# Reading an antibody interface on a LuxR-type domain

The starting design is an antibody Fv set against a largely helical patch of an HTH luxR-type domain-containing protein from Bacillaceae. All structures and outcomes here are computed, so every verdict on binding is a prediction and none is a measurement.

Target: MITLTPKEQEVLQRIAEDKTNNDISEELGISKRTVEHHISSIIRKLNVDSRVGAVVIAIKIGLLHI

Starting design: VH: QVQLQESGPGLVKPSETLSLTCTVSGGSVSNRNYDWGWIRQPPGKGLEWIGSIFSLGATNYNPSLKSRVTISVDTSKNQFSLKMNSMTAADTAVYYCARLNFKAKLGKSAVYIVYADYWGQGTLVTVSS VL: QSALTQPPSVSGAPGQRVAISCTGSSANLGAGSEVHWYQQLPRTAPKLLIYGSNKRPSGVPDRFSGSQSGTSASLVITGLQPEDEADYFCQSYENSRRALVFGTGTKVTVL

Co-folded model of the target and the binder:
């Protein structure tokens, strides 16, 4: 079973909205480096090659709704 | 080159269950870029999508068939399968398995781009008493 | 559920140009969506002919071309050859239903 943290879920939602790391950093009130760490964790957990790939897989398996 | 091959019975009695398997070679059902689909074509008629599966088990079905269809994947055998219950004469068709390329365009609303880039040769299933 | 609309048949002499229309709705052929085309030779499986509205897979001759505008798309065959006699299907993906939607099919006859 694949489980994202609440923060990872918030980050992934904004990736799906095609937001930049700067946008995500500003909206969530966290550093850009922290955003990058969340994205890396998401990519690893979903076993994909990219942030777009992460969104696609998350939608397919019901972790993300758009 | 990926190749897909349907297998299963060509004759099914009314009210019984169709069971088909698609064997994938030259590629993996676990490849996360693809969904795996079943499409049918009644003789002399058009193409109808039945449903598809992603390797982690997520399925999508044609709403008109959803109550009778189950699609599953067996990654250890590199296969995916179709079961369709309560067959009638109207279900007589050539059944194809296909690899579905699955992409997205991101934005305020994501747009999915999905198409069948490889098809099996098809297997005729006749429903007859 | 809904199908994309295609003419039932078109015909042309060898060397001529034929065009096949594919018409949908905002639901199944809306903004940002793409149309794909399949060629089905007699008694064979469909084969991907055009994807992404206008792209050709390797091995498909450049006399096949696709275009899309709004909720309509077109497949054009120039320099029509006898081996082009086949059924042609368009296809889109309906986001809300997460479903592949096929066109009604067009038989191309080479005269």
């Amino acid at each position: 079973m694949i489980t994202l943290t609440p923060k990872e879920q918030e980050v992934l939602q904004r990736i799906a909205e095609d937001k930049t790391n700067n946008d995500i950093s500003e909206e969530l009130g966290i550093s850009k480096r922290t955003v990058e760490h969340h994205i890396s964790s998401i990519i690893r957990k979903l076993n994909v090659d990219s942030r777009v790939g992460a969104v696609v897989i998350a939608i397919k398996i019901g972790l993300l709704h758009i | 080159q990926v190749q897909l091959q349907e297998s299963g019975p060509g004759l099914v009695k009314p009210s019984e269950t169709l069971s088909l398997t698609c064997t994938v070679s030259g590629g993996s059902v676990s490849n996360r870029n693809y969904d795996w689909g079943w499409i049918r074509q009644p003789p002399g008629k058009g193409l109808e999508w039945i449903g598809s599966i992603f390797s982690l088990g997520a399925t999508n079905y044609n709403p008109s068939l959803k109550s009778r269809v189950t699609i599953s994947v067996d990654t250890s055998k590199n296969q995916f399968s179709l079961k369709m219950n309560s067959m009638t004469a109207a279900d007589t068709a050539v059944y194809y398995c296909a690899r579905l390329n699955f992409k997205a365009k991101l934005g305020k609303s994501a747009v999915y781009i999905v198409y069948a880039d490889y098809w099996g040769q098809g297997t005729l299933v006749t429903v007859s008493s | 559920q809904s199908a994309l609309t295609q003419p039932p048949s078109v015909s042309g002499a060898p060397g001529q140009r034929v065009a096949i229309s594919c018409t949908g709705s905002s639901a199944n052929l809306g903004a940002g969506s793409e149309v794909h085309w399949y060629q089905q030779l007699p008694r064979t499986a469909p084969k991907l002919l055009i994807y992404g509205s206008n792209k050709r897979p390797s091995g498909v001759p450049d006399r096949f071309s696709g275009s899309q505008s709004g909720t309509s798309a077109s497949l054009v065959i120039t320099g029509l050859q006898p081996e082009d006699e086949a059924d042609y299907f368009c296809q889109s993906y309906e986001n809300s239903r997460r479903a592949l939607v096929f066109g009604t099919g067009t038989k191309v006859t080479v005269l």

Numbering runs sequentially along each chain, without an antibody numbering scheme.

The heavy chain supplies the main contacts. In CDR-H1, Arg32 hydrogen-bonds to the backbone of target Leu46 and rests against Asn47, while Asp35 forms a salt bridge with target Lys60. In CDR-H2, Phe54 covers target Ile57, Lys60 and Ile61, and Leu56 also meets Ile61. In CDR-H3, Phe102 lies against target Val56 and Lys60, Leu106 against Asp18, Val52 and Val55, and Tyr112 against Ile59.

## Step 1: heavy-chain R32F + F54D + L106W

Should R32F + F54D + L106W be considered a gain-of-binding variant?

Prediction: No, it loses a great deal of binding.

The variant has no reliable pose. Phe32 cannot donate arginine's side-chain hydrogen bond, Asp54 brings charge to a spot beside target Ile57 and Ile61, and Trp106 needs more room than leucine. Any of these could contribute.

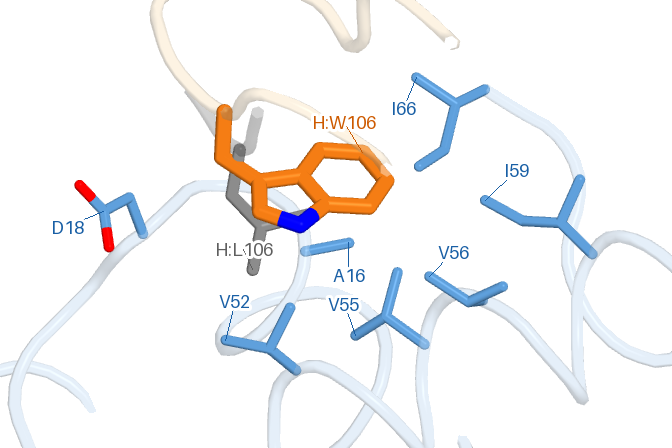
Heavy-chain L106W is overlaid on the earlier pose near target Asp18, Val52 and Val55, with the old side chain gray, the new one orange and target residues blue. Each close-up shows one of several predicted models, with close polar atoms joined by dashes; the text goes by what most predictions agree on, which may be fewer bonds.

## Step 2: heavy-chain A104K

Is A104K best labelled beneficial, detrimental or neutral?

Prediction: Strongly detrimental.

Ala104, in CDR-H3, only grazes target Val52 and Val56, yet lysine leaves the docking uncertain. A long, charged side chain probably fits poorly beside these nonpolar residues.

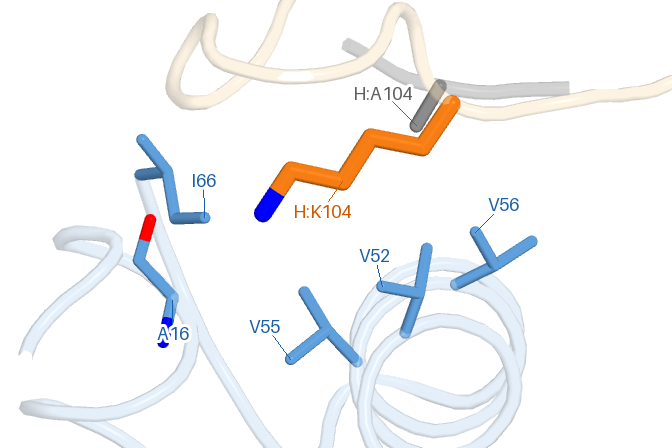
Heavy-chain A104K is overlaid on the earlier pose near target Val52, Val55 and Val56.

## Step 3: heavy-chain L106M

Will the target be bound less tightly after L106M?

Prediction: Yes, less tightly.

Leu106 nestles against target Asp18, Val52 and Val55, whereas the methionine variant cannot be placed with confidence. Both side chains are hydrophobic, so leucine's compact, branched shape may be what suits this site.

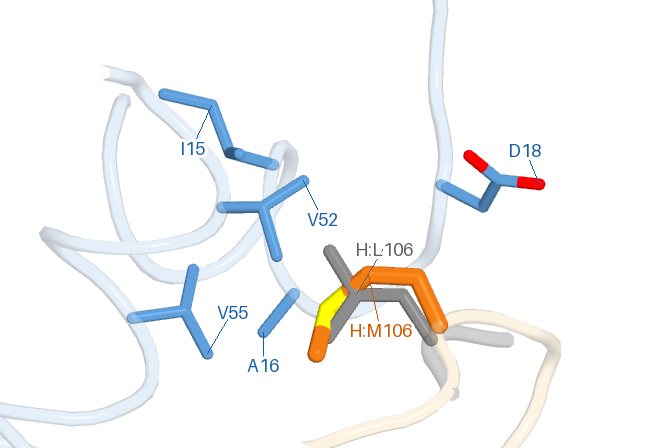
Heavy-chain L106M is shown with target Asp18, Val52 and Val55.

## Step 4: heavy-chain Y112G

Does Y112G count as a gain-of-binding variant?

Prediction: No, binding is about the same.

The ring's contact with target Ile59 disappears, and Gly112 merely brushes Ile66. Meanwhile, heavy-chain Arg32 gains a backbone hydrogen bond to target Lys60. The tyrosine seems dispensable, or its loss is offset. The starting design remains the current lead.

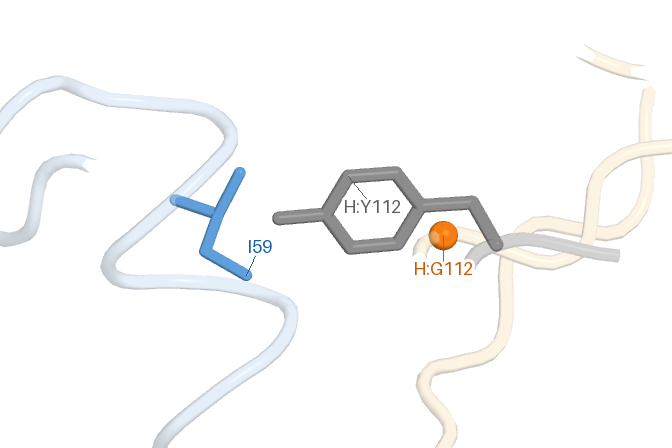
Heavy-chain Y112G is shown with target Ile59.

## Step 5: heavy-chain R32G + F102G + light-chain R98K

Which label fits R32G + F102G + R98K: beneficial, detrimental or neutral?

Prediction: Detrimental.

No dependable pose emerges. The glycines remove the side chains that reach target Leu46 and Asn47 and cover Val56 and Lys60. That seems a likelier cause than the conservative swap in CDR-L3, where Arg98 only skims target Ile59, but the effects are not separated.

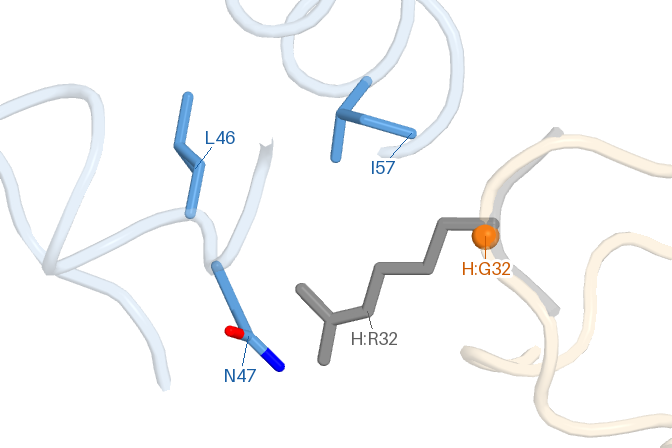
Heavy-chain R32G is overlaid on the earlier pose near target Leu46, Asn47 and Ile57.

## Step 6: heavy-chain R32E + D35Q + A104N

Will the hold on the target weaken after R32E + D35Q + A104N?

Prediction: Yes, by a wide margin.

The binder's placement becomes uncertain. Glu32 reverses the charge beside the backbone of target Leu46, Gln35 cannot form a salt bridge with Lys60, and Asn104 sets a polar group near Val52 and Val56. Each is a plausible liability.

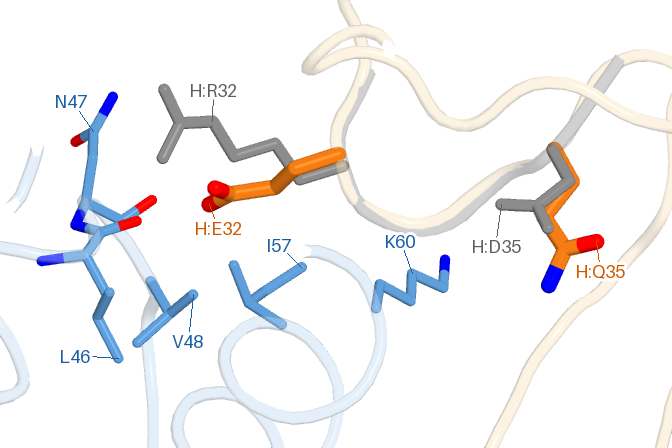
Heavy-chain R32E + D35Q is overlaid on the earlier pose near target Leu46, Asn47 and Lys60.

## Step 7: heavy-chain F54L + L56D + A104V

Should F54L + L56D + A104V be considered a gain-of-binding variant?

Prediction: No, it loses binding heavily.

There is no trustworthy pose to inspect. Leu54 offers target Ile57 and Ile61 less surface than the ring does, Asp56 puts charge beside Ile61, and Val104 adds bulk near Val56. Poorer cover of the isoleucines is one possible explanation.

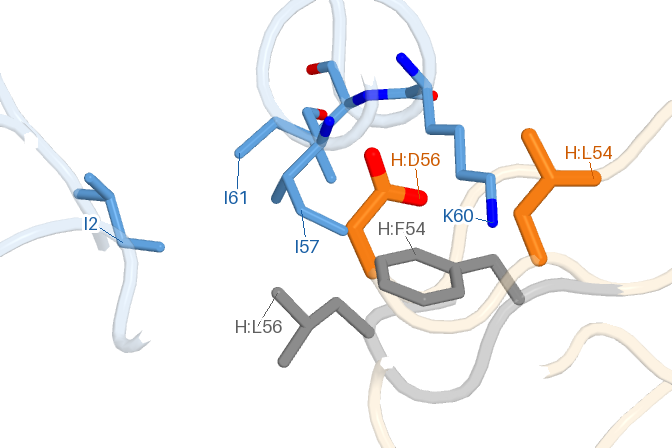
Heavy-chain F54L + L56D is overlaid on the earlier pose near target Ile57, Lys60 and Ile61.

## Step 8: heavy-chain D35W + F54D + light-chain R98W

Is D35W + F54D + R98W beneficial, detrimental or neutral?

Prediction: Severely detrimental.

This variant also fails to dock convincingly. Target Lys60 loses both its salt-bridge partner and a neighboring aromatic ring, while light-chain Trp98 adds bulk at the margin near Ile59. Moving the negative charge from heavy-chain position 35 to 54 appears to be no substitute in this combination.

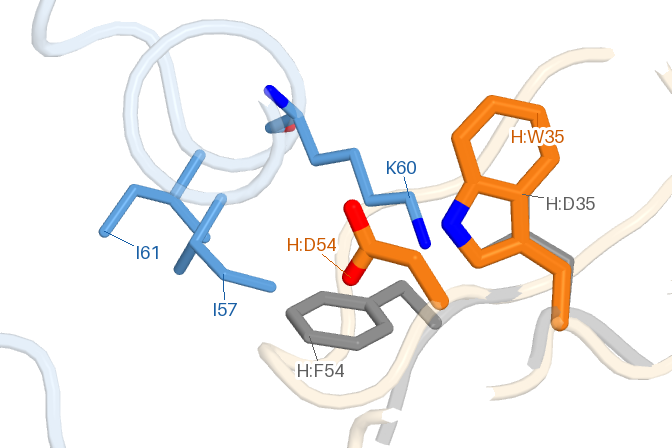
Heavy-chain F54D + D35W is overlaid on the earlier pose near target Ile57, Lys60 and Ile61.

## Step 9: heavy-chain A110M

Will the target be bound less tightly after A110M?

Prediction: No, more tightly.

Ala110, in CDR-H3, makes only a glancing contact with target Ile66. Methionine reaches Val55 and Ile59, as heavy-chain Leu106 lets go of Val55 and Tyr112 loosens from Ile59. The flexible, nonpolar side chain may cover this patch better than those neighbors do. This variant becomes the current lead.

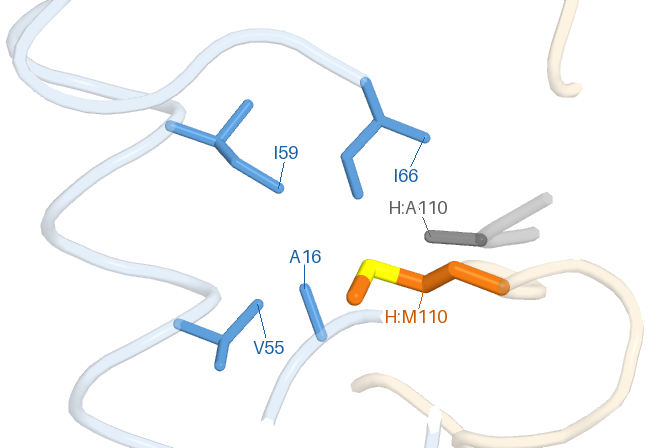
Heavy-chain A110M is shown with target Val55, Ile59 and Ile66.

## Step 10: heavy-chain L56M + L106S + Y112R

Is L56M + L106S + Y112R a gain-of-binding variant?

Prediction: No, it loses binding.

The binder adopts a different pose. Position 56 leaves target Ile61, and its methionine meets Lys45 and forms a backbone-to-backbone hydrogen bond with Thr3. Arg112 hydrogen-bonds to target Asn47 and the Val48 backbone and makes a salt bridge with Asp49. Ser106 retains none of leucine's hold on target Ile15, Asp18 and Val52. The new polar contacts apparently do not repay what is lost.

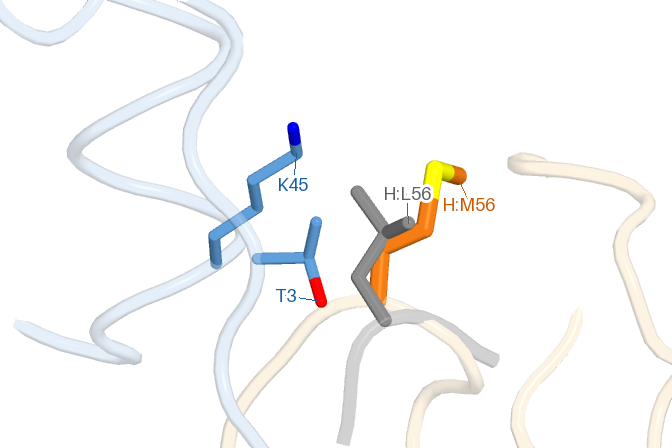
Heavy-chain L56M is shown with target Thr3 and Lys45, with the old binder overlaid on the new pose.

## Step 11: heavy-chain S109K

Which label suits S109K: beneficial, detrimental or neutral?

Prediction: Beneficial.

Neither serine nor lysine at this CDR-H3 position keeps a stable contact with the target, so the contacts do not explain the gain. Lys109 joins Met110 in the current lead.

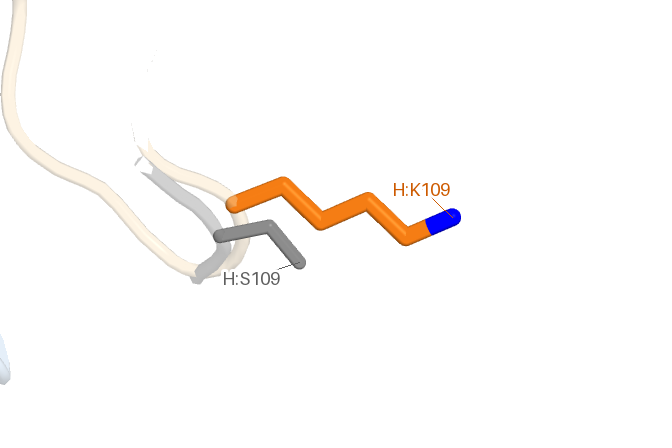
Heavy-chain S109K is shown with no target residue near enough to draw.

## Step 12: heavy-chain M110A + Y112A + light-chain N95Q

Will binding be looser after M110A + Y112A + N95Q?

Prediction: No, tighter.

Back to alanine, position 110 gives up target Val55 and Ile59, keeps Ile66 and adds Ala16. Ala112 trades tyrosine's faint touch on Ile59 for one on Ile66, which light-chain Gln95, in CDR-L3, now also brushes.

Elsewhere in the heavy chain, Phe102 picks up target Ile59, Leu106 reaches Ala16, and Arg32 gains a backbone hydrogen bond to Lys60. Smaller side chains may let CDR-H3 settle more snugly, although no single mutation can take the credit. All three enter the current lead.

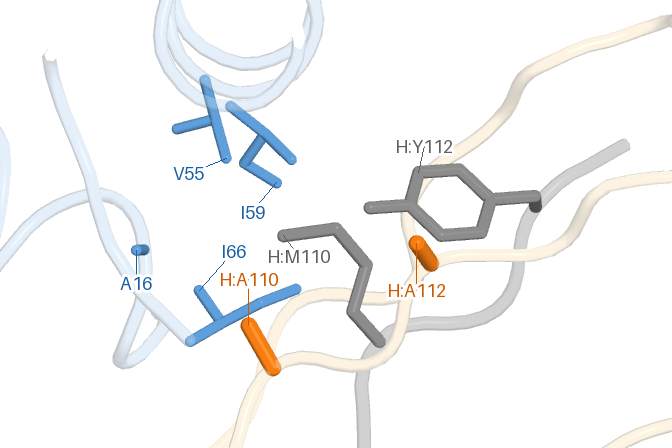
Heavy-chain M110A + Y112A is shown with target Ala16, Val55, Ile59 and Ile66.

## Step 13: heavy-chain A104V

Should A104V be considered a gain-of-binding variant?

Prediction: No, binding is essentially neutral.

Alanine lightly touches target Val55, Val56 and Ile59. Valine sits more firmly against Val56 and Ile59, to no clear benefit, and is not kept. Its tolerance here suggests that the CDR-H2 mutations drive the loss in step 7, though the background differs.

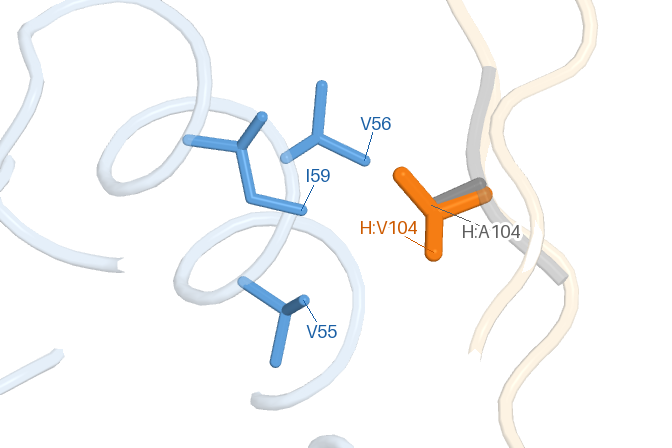
Heavy-chain A104V is shown with target Val55, Val56 and Ile59.

## Step 14: heavy-chain G57S

Is G57S beneficial, detrimental or neutral?

Prediction: Roughly neutral.

This CDR-H2 position has no lasting target contact in either form, but other heavy-chain contacts shift. Arg32 gains a hydrogen bond to the backbone of target Asn47 and loses its bond to Lys60. Asp35 presses closer to Lys60, while Phe54 slips off Ile57 and Ile61. These changes may cancel, and the current lead keeps glycine.

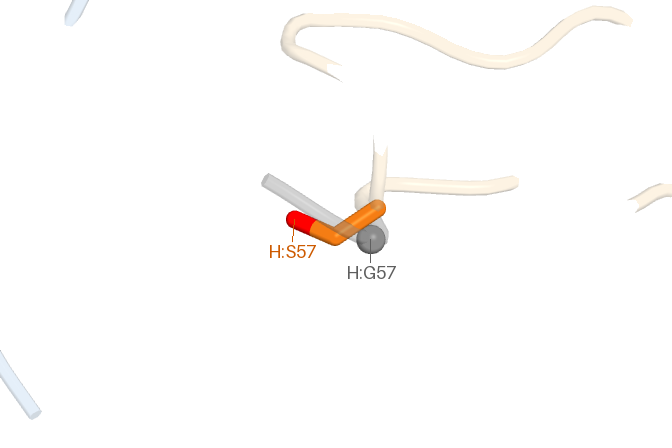
Heavy-chain G57S is shown with no target residue within drawing range.

## Step 15: heavy-chain R32L + light-chain R98F + A99T

Will the target be bound less tightly after R32L + R98F + A99T?

Prediction: Yes, far less tightly.

Leu32 keeps the backbone hydrogen bond to target Lys60 and leans on Asn47, but lacks arginine's bond to Leu46 and its contact with Ile57. In the light chain, Phe98 loses arginine's slight touch on target Ile59 and His65, and position 99 stays out of steady contact. Losing heavy-chain Arg32 is the likeliest cause, though it is not isolated.

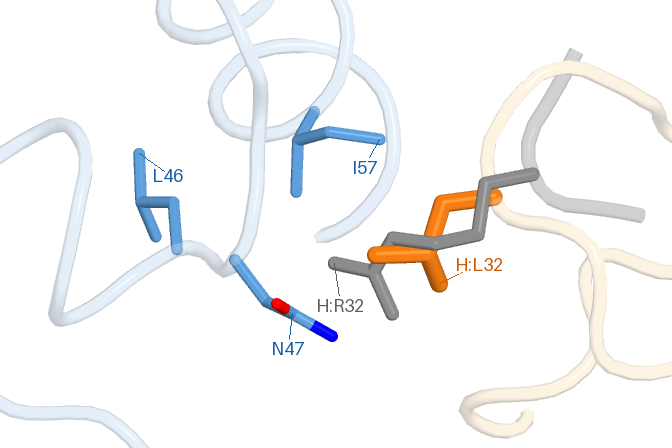
Heavy-chain R32L is shown with target Leu46, Asn47 and Ile57.

## The final design

The best design comes from step 12 and is predicted to bind far better than the start, with a confidently modelled interface. It carries heavy-chain S109K + Y112A and light-chain N95Q, with heavy-chain position 110 back at alanine.

Final design: VH: QVQLQESGPGLVKPSETLSLTCTVSGGSVSNRNYDWGWIRQPPGKGLEWIGSIFSLGATNYNPSLKSRVTISVDTSKNQFSLKMNSMTAADTAVYYCARLNFKAKLGKKAVAIVYADYWGQGTLVTVSS VL: QSALTQPPSVSGAPGQRVAISCTGSSANLGAGSEVHWYQQLPRTAPKLLIYGSNKRPSGVPDRFSGSQSGTSASLVITGLQPEDEADYFCQSYEQSRRALVFGTGTKVTVL

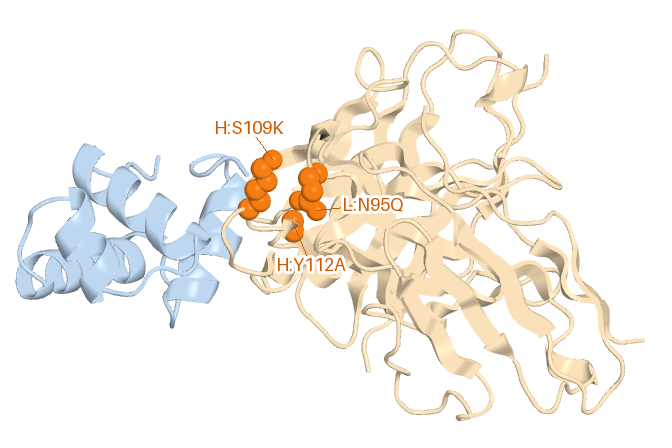
The final complex shows the target in pale blue, the binder in pale orange and the side chains that differ from the start as orange spheres.

## What this target wants

The predictions favor nonpolar cover for the target's helical patch. Heavy-chain Phe54 and Leu56 provide it around target Ile57 and Ile61, Phe102 over Val56 and Ile59, and the branched Leu106 at Ala16, Val52 and Val55.

They also favor well-placed polar partners: heavy-chain Arg32 for the backbone of target Leu46, Asp35 for Lys60, and the Gly107 backbone for that of Ala16. Positions 32, 35, 54, 56 and 102 change only in combinations, so their individual importance is inferred.

Small, nonpolar side chains suit heavy-chain position 104 and, together, positions 110 and 112, although methionine helps at 110 while Tyr112 is present. Lys109 is favored for reasons the contacts leave open.

The predictions argue against lysine at heavy-chain 104 and even the mild swap to methionine at 106. More tentatively, they discourage acidic residues facing the target's isoleucines and any loss of Arg32, Asp35 or Phe102.